# Side-chain changes in a minibinder against an NlpC/P60 domain-containing protein

Target, an NlpC/P60 domain-containing protein: MENQYGICRVAVAPLRADASDKAEIVSQLLFGDHVEIIQKEERWWLIQNGYDGYEGWMDFRQLAPISQDQFAEMHDCKLLAPLSFNNVLSAADGSAYHLSPASNIPFLKDGYCYAGEEKFKLNFEVYDNRAINFKDQVTGTAKFFRNIPYLWGGRHLFGLDCSGFTQTVFKMLGIKLNRDASQQAEQGELVGFLAECRAGDLAFFDNEEGRITHVGIMLSPNEIIHSSAKVKIDPIDDQGIFNKELGKYSHKLRIIKRFVD

Starting binder: GISRREIDQAHREYTRAYERYGSEDERFDRAFREFRDAYLRYSEMLIRHGLDSREEREAFREAYEAYEEVSDAFEEFMERLERRR

Here is the predicted structure of the unmutated complex.
Amino acid sequence: MENQYGICRVAVAPLRADASDKAEIVSQLLFGDHVEIIQKEERWWLIQNGYDGYEGWMDFRQLAPISQDQFAEMHDCKLLAPLSFNNVLSAADGSAYHLSPASNIPFLKDGYCYAGEEKFKLNFEVYDNRAINFKDQVTGTAKFFRNIPYLWGGRHLFGLDCSGFTQTVFKMLGIKLNRDASQQAEQGELVGFLAECRAGDLAFFDNEEGRITHVGIMLSPNEIIHSSAKVKIDPIDDQGIFNKELGKYSHKLRIIKRFVD
Amino acid sequence: GISRREIDQAHREYTRAYERYGSEDERFDRAFREFRDAYLRYSEMLIRHGLDSREEREAFREAYEAYEEVSDAFEEFMERLERRR
Repeated sequence: MENQYGICRVAVAPLRADASDKAEIVSQLLFGDHVEIIQKEERWWLIQNGYDGYEGWMDFRQLAPISQDQFAEMHDCKLLAPLSFNNVLSAADGSAYHLSPASNIPFLKDGYCYAGEEKFKLNFEVYDNRAINFKDQVTGTAKFFRNIPYLWGGRHLFGLDCSGFTQTVFKMLGIKLNRDASQQAEQGELVGFLAECRAGDLAFFDNEEGRITHVGIMLSPNEIIHSSAKVKIDPIDDQGIFNKELGKYSHKLRIIKRFVD
Repeated sequence: GISRREIDQAHREYTRAYERYGSEDERFDRAFREFRDAYLRYSEMLIRHGLDSREEREAFREAYEAYEEVSDAFEEFMERLERRR
């Protein structure tokens, strides 16, 4: 049927565990995120994010419809809002939309982008994630988000959960991560020793039952940047992350993964 | 036998020992590398399939067997080291 596909037309749209304003926010879409519509219940639509396959319920008014061909084209979108706090789009009525870094810039043509039929003028230079060097850029990209607060489900400048932070950084670097830390732990190649870690390796942390509950980006064999209360740099060793403010270990190390040789 | 918590701790302890002594004894070097590989396979099965799954139990058993060898190899090495000064 028509309208099986949509694109996020607001700067940030909550994805919820259930079709209710009271339901837990499990993730968020950013402007230009493309989705498949799975189920429709009046105001609430169940969608699957085309980037990472993550599902959630959202308000349908935060989507614009797109064709199947447009949905397929967005799968290859490499144009993003850059690392800046000033990513402004102008809507047709002259009002401003403020985009988080790593938002998609859909269907760019002559300085405009399009969310369905809705046209937006760019007031920034787009970032192309194809012209990057992972090793040179990962540390700076990750550190851009330093001091951004932790937000469960968050993927933006005012809130990042642990895996939303890693996913956002890696998207800017042209590498697709899944949404949850436990899903990310299944990606990449094993790093056998902490001493062999390089900037950009992901470290994963578990609970007493072996379930992955946290992830961060290694900066060196002894330092990790991660979102925990806020995006911050902490010491790490074989036991895990040492929280300097509390004077104790806060996360138990399980496994380390590498995504770029 | 050894618990999963204890094998996690053993992995941390022998990793530190390997960083210090791995080049000083061939048996310990080999045993630790086998234990590390088995432990990492166990960690992946735990992540992918969950605690007490068939895959996790099989990988844990293999890690436990490798742990026994690394424990024996390290104990023997340390005894030789202490005697030599």

All structures and outcomes were computational predictions of the binding interface, not measurements.

## p.Glu24Gly and p.Leu40Arg

The starting binder was the first template. Its loop residue Glu24 had no steady target contact, while Leu40 in helix 2 packed against target Leu190 and Gly192. Following these changes, the predicted complex was far less stable. No reliable pose emerged. A charged arginine may have suited the nonpolar patch poorly, although glycine could also have loosened the loop.

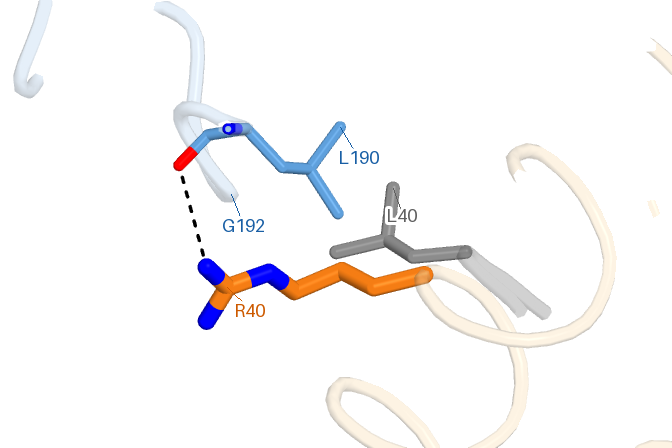
Binder p.Leu40Arg beside target Leu190 and Gly192, with the old side chain gray, the new one orange and target residues blue. These views use one predicted model apiece and draw its polar contacts as dashes; the discussion ignores those that don't recur across predictions.

## p.Asp8Glu, p.Glu19His, p.Arg36Lys and p.Tyr39Phe

Binder Asp8 (helix 1) formed a salt bridge with target Arg254, to which Tyr39 (helix 2) hydrogen-bonded. Binder Arg36 lay against target Phe193, and Glu19 had no steady partner. This candidate was predicted to engage the target less tightly than the template. None of the new residues kept a steady contact. Losing the polar links to target Arg254 plausibly contributed, as phenylalanine lacks tyrosine's hydroxyl and glutamate holds its charge farther out than aspartate.

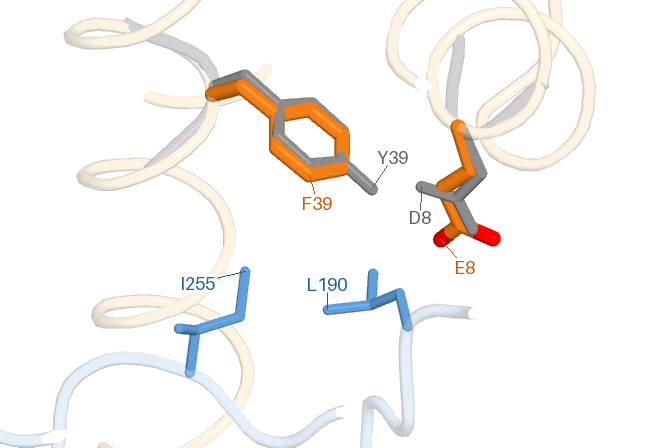
Binder p.Asp8Glu and p.Tyr39Phe with target Leu190 and Ile255, the old binder overlaid on the new pose.

## p.Asp8Ser and p.Tyr18Phe

In helix 1, Asp8 paired with target Arg254 and Tyr18 rested on target Phe193. These changes were predicted to be strongly detrimental to binding. The binder could not be placed confidently. Phenylalanine preserved the ring, whereas serine removed the charge, making the salt bridge the likelier loss.

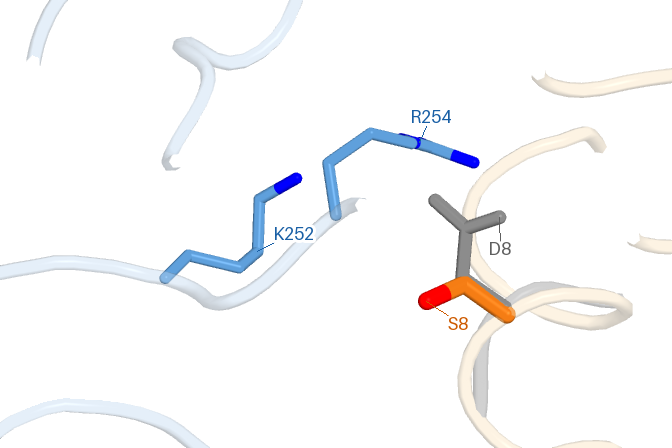
Binder p.Asp8Ser near target Lys252 and Arg254, with the candidate overlaid on the template's pose.

## p.Gln9Glu, p.Thr15Ala, p.Arg36Lys and p.Asp37Ser

Binder Gln9 and Asp37 had no steady partners, Thr15 grazed target Asp238, and Arg36 packed against target Phe193. With these changes, the modelled complex was more stable, and the candidate became the template. Lys36 hydrogen-bonded to the backbone of target Gly192 and packed against that residue and Phe193. Binder Ala15 still grazed target Asp238, while Glu9 and Ser37 remained unengaged. The shorter lysine may have fitted this target loop better, but it had made no such bond in the second candidate, so context apparently mattered.

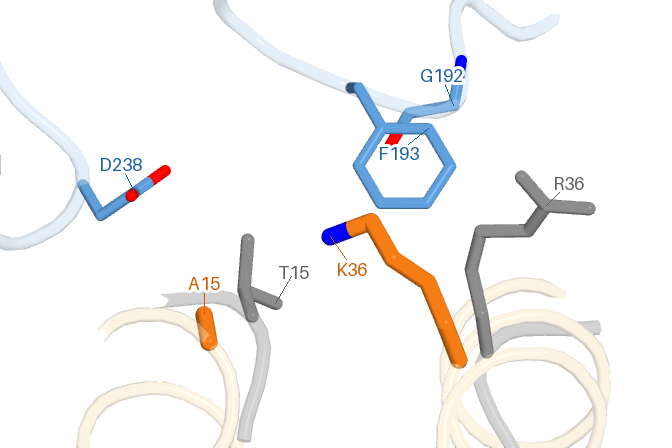
Binder p.Arg36Lys and p.Thr15Ala with target Gly192, Phe193 and Asp238.

## p.Asp8Glu and p.Ile47Ser

Binder Asp8 bridged to target Arg254, and Ile47 in helix 2 sat against target Ala185, Ile212 and Ile255. The candidate was expected to bind far less tightly than the template. Its pose was uncertain. Small, polar serine probably left the hydrophobic site underfilled, and glutamate may again have missed the salt bridge.

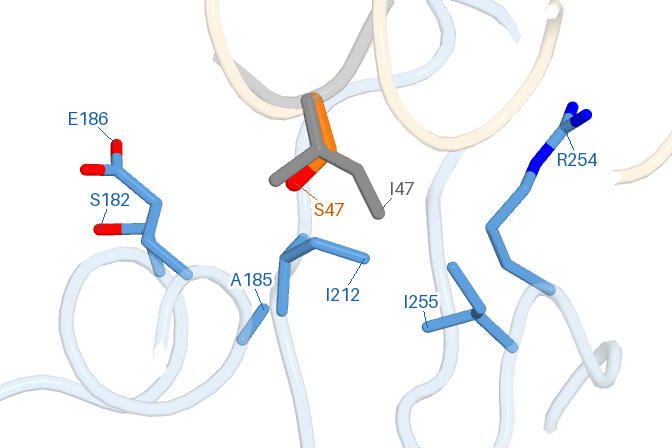
Binder p.Ile47Ser near target Ala185, Ile212 and Ile255, with the candidate overlaid on the template's pose.

## p.Leu46Pro and p.Ile47Glu

Binder Leu46 covered target Gly210, and neighboring Ile47 met target Ala185, Ile212 and Ile255. The pair of changes was predicted to be highly detrimental to binding. No dependable arrangement was found. Proline may have disrupted helix 2, while glutamate would have brought charge into a nonpolar site.

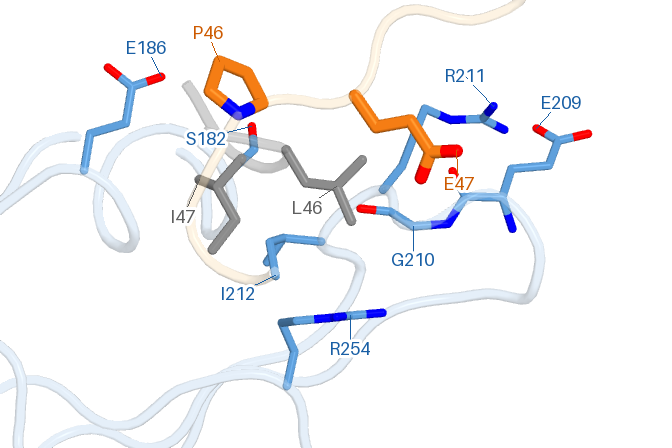
Binder p.Ile47Glu and p.Leu46Pro near target Gly210 and Ile212, with the candidate overlaid on the template's pose.

## p.Leu40Ile and p.Arg48Glu

Binder Leu40 contacted target Gly192. At the end of the helix 2 contact patch, Arg48 packed against target Glu186 and hydrogen-bonded to its backbone, despite the like charge of target Lys257 nearby. After these changes, the computed complex was much less stable. The pose was unresolved. Glutamate could not donate that hydrogen bond and might have been repelled by target Glu186; isoleucine's branching may also have fitted poorly.

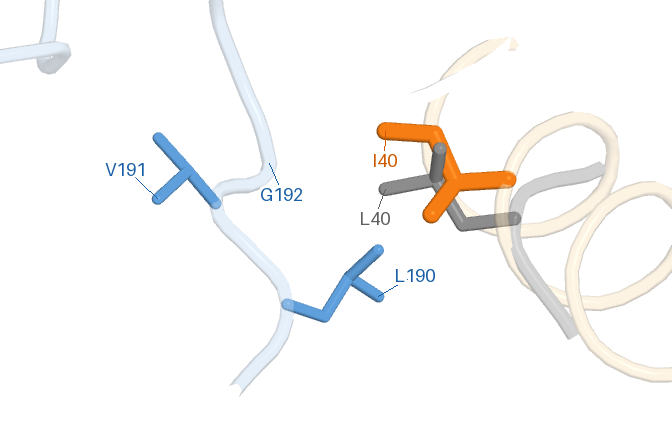
Binder p.Leu40Ile beside target Leu190, Val191 and Gly192.

## p.Arg5Tyr, p.Arg12Tyr, p.Leu46Ile and p.Ile47Met

In helix 1, Arg5 formed a salt bridge with target Glu208, and Arg12 lay along target Asp238 and Gln239. Binder Leu46 met target Gly210, and Ile47 occupied the hydrophobic site. This candidate was predicted to engage the target much less tightly than the template. It lacked a credible pose. Removing positive charge near acidic target residues, reshaping the nonpolar contacts, or both could have been responsible.

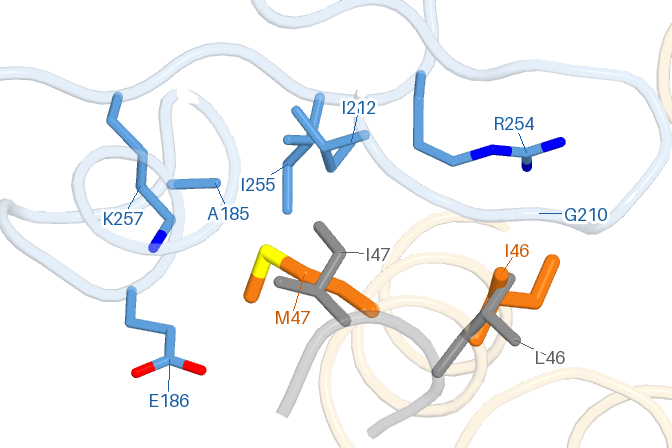
Binder p.Ile47Met and p.Leu46Ile with target Ala185, Gly210, Ile212 and Ile255.

## p.Ala15Val and p.Glu44Arg

Binder Ala15 brushed target Asp238. Glu44 in helix 2 packed against target Leu190 and Ile255 and formed a salt bridge with target Lys257. The changes were predicted to harm binding severely. Val15 reached target Phe193, but Arg44 only skimmed target Ile255. Binder Leu40 lost target Gly192, Ile47 lost target Ala185, and Arg48 lost its backbone hydrogen bond. Charge reversal opposite target Lys257 plausibly displaced helix 2.

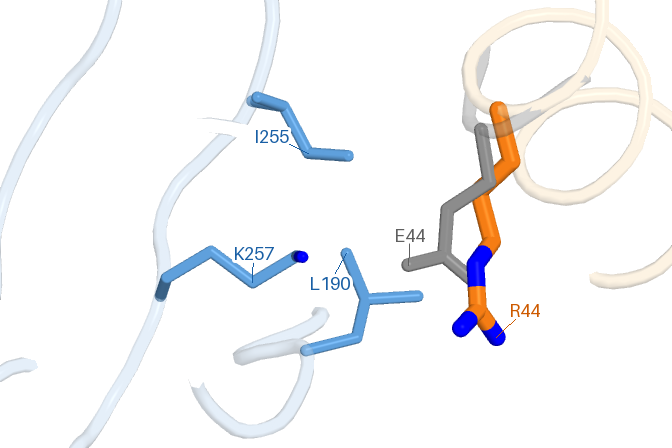
Binder p.Glu44Arg with target Leu190, Ile255 and Lys257.

## p.Arg5Gln, p.Lys36Arg, p.Tyr39Phe and p.Leu46Phe

Binder Arg5 paired with target Glu208, Lys36 engaged target Gly192 and Phe193, Tyr39 hydrogen-bonded to target Arg254, and Leu46 covered target Gly210. Following these changes, the predicted complex was far less stable. No binding mode was well supported. Lost polar interactions or added bulk at position 46 might have explained this, but the effects could not be separated.

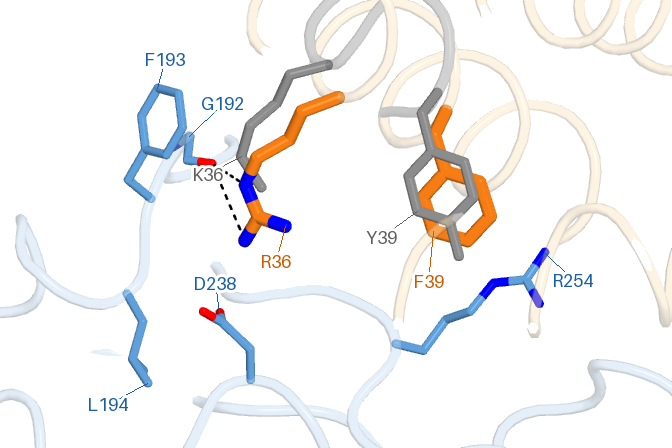
Binder p.Lys36Arg and p.Tyr39Phe with target Gly192, Phe193 and Arg254.

## p.Arg16Thr and p.Tyr39Trp

Binder Arg16 in helix 1 had no steady contact, and Tyr39 hydrogen-bonded to target Arg254. The candidate was predicted to bind more tightly than the template and replaced it. Trp39 packed against target Arg254, and Thr16 lightly touched target Asp238 and Gln239. Binder Ala15 and Ser43 also gained packing against target Asp238 and Arg254, respectively. Tryptophan's broad ring may have compensated for the lost hydrogen bond where the smaller phenylalanine could not, though threonine may have shared the credit.

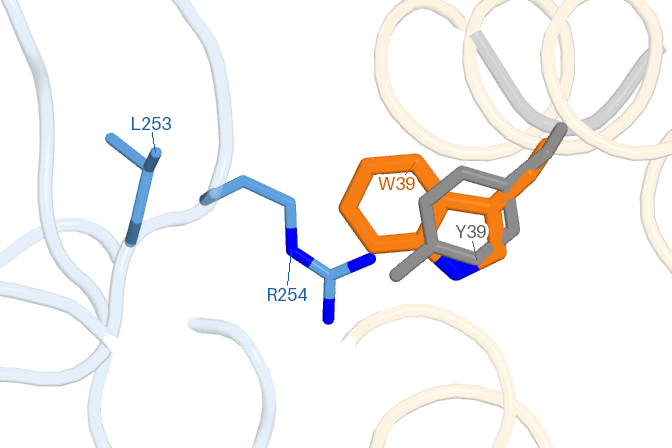
Binder p.Tyr39Trp beside target Leu253 and Arg254.

## p.Arg5Pro, p.Ala15Phe, p.Arg33Lys and p.Tyr42Pro

Binder Ala15 packed against target Asp238, while Arg5, Arg33 and Tyr42 made only glancing contact with target Glu208, Phe193 and Arg254, respectively. The changes were predicted to be very detrimental to binding. Placement on the target was unreliable. Prolines may have distorted helices 1 and 2, and phenylalanine may have crowded the space around position 15.

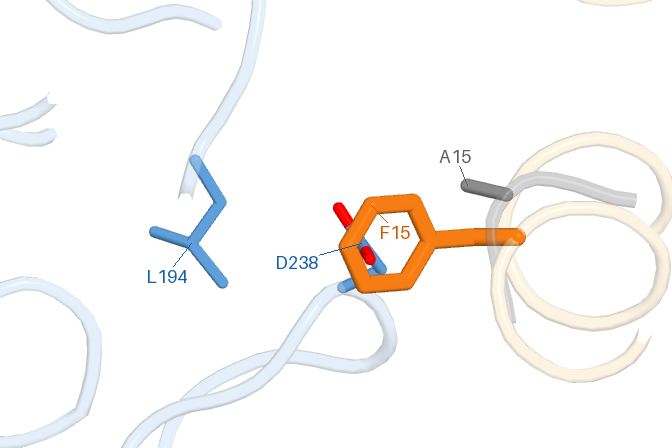
Binder p.Ala15Phe near target Leu194 and Asp238, with the candidate overlaid on the template's pose.

## p.Lys36Arg and p.Ile47Val

Binder Lys36 hydrogen-bonded to the target Gly192 backbone and packed against target Gly192 and Phe193; Ile47 contacted target Ala185, Ile212 and Ile255. With these changes, the modelled complex was much less stable. Arg36 retained only target Phe193, while Val47 kept isoleucine's partners. The lost hydrogen bond and looser filling by the smaller valine could both have contributed.

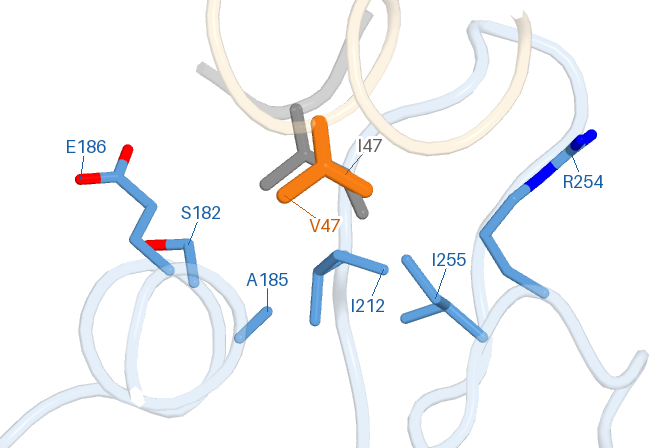
Binder p.Ile47Val with target Ala185, Ile212 and Ile255.

## p.Glu19Asn and p.Arg80Lys

Binder Glu19 in helix 1 now lay near the similarly charged target Asp238, and Arg80 in helix 3 had no steady contact. This candidate was predicted to engage the target more tightly than the template and was carried forward. Asn19 lightly touched target Ala195 and Asp238, while Lys80 remained unengaged. Relief of charge repulsion was the likeliest explanation, although neither change was tested alone.

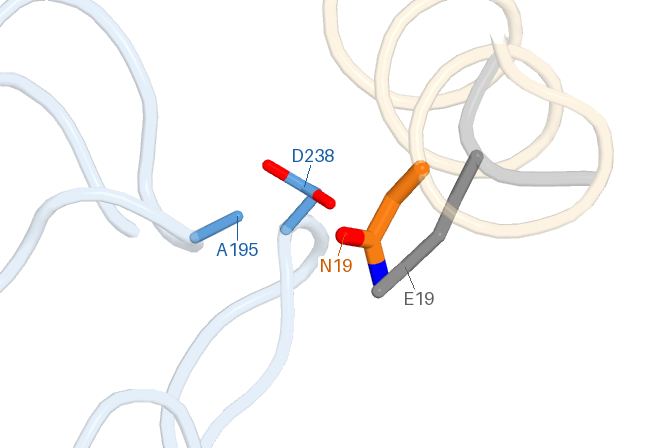
Binder p.Glu19Asn beside target Ala195 and Asp238.

## Final design and target preferences

The last candidate was the best overall, with a confidently modelled interface and far better predicted binding than the starting binder. It carried p.Gln9Glu, p.Thr15Ala, p.Arg16Thr, p.Glu19Asn, p.Arg36Lys, p.Asp37Ser, p.Tyr39Trp and p.Arg80Lys.

Final binder: GISRREIDEAHREYATAYNRYGSEDERFDRAFREFKSAWLRYSEMLIRHGLDSREEREAFREAYEAYEEVSDAFEEFMEKLERRR

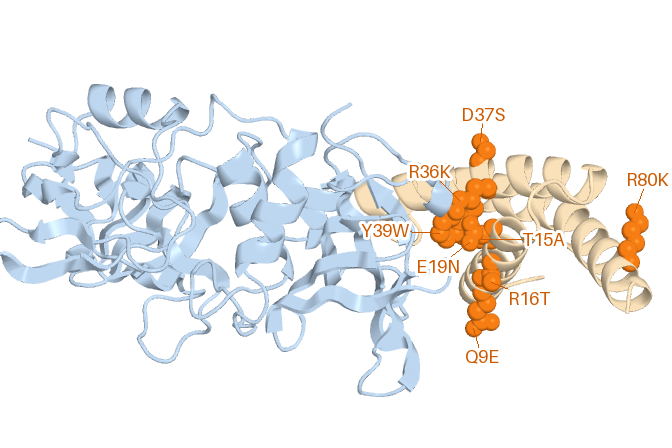
The final complex, with the target pale blue, the binder pale orange and side chains that differ from the start as orange spheres.

Because changes came in groups, preferences at individual positions remained inferences. The predictions favored surrounding target Arg254 with a short acid at binder position 8, a broad aromatic at 39 and a small hydroxyl side chain at 43. On helix 2, they favored isoleucine at 47 against target Ala185, Ile212 and Ile255, leucines at 40 and 46 over the target's glycine-containing loops, and glutamate at 44 opposite target Lys257. Binder Lys36 and Arg48 supplied hydrogen bonds to the target backbone, and aromatic Tyr18 and Phe32 packed against target Phe193. Near target Asp238 and Gln239, the favored binder had arginine at 12, a small residue at 15 and neutral polar residues at 16 and 19.

The predictions disfavored candidates with helical prolines, charge reversals at 44 or 48, a bulkier residue at 15, phenylalanine at 39, or any tested replacement of binder Asp8, Leu40, Leu46 or Ile47, even a conservative one.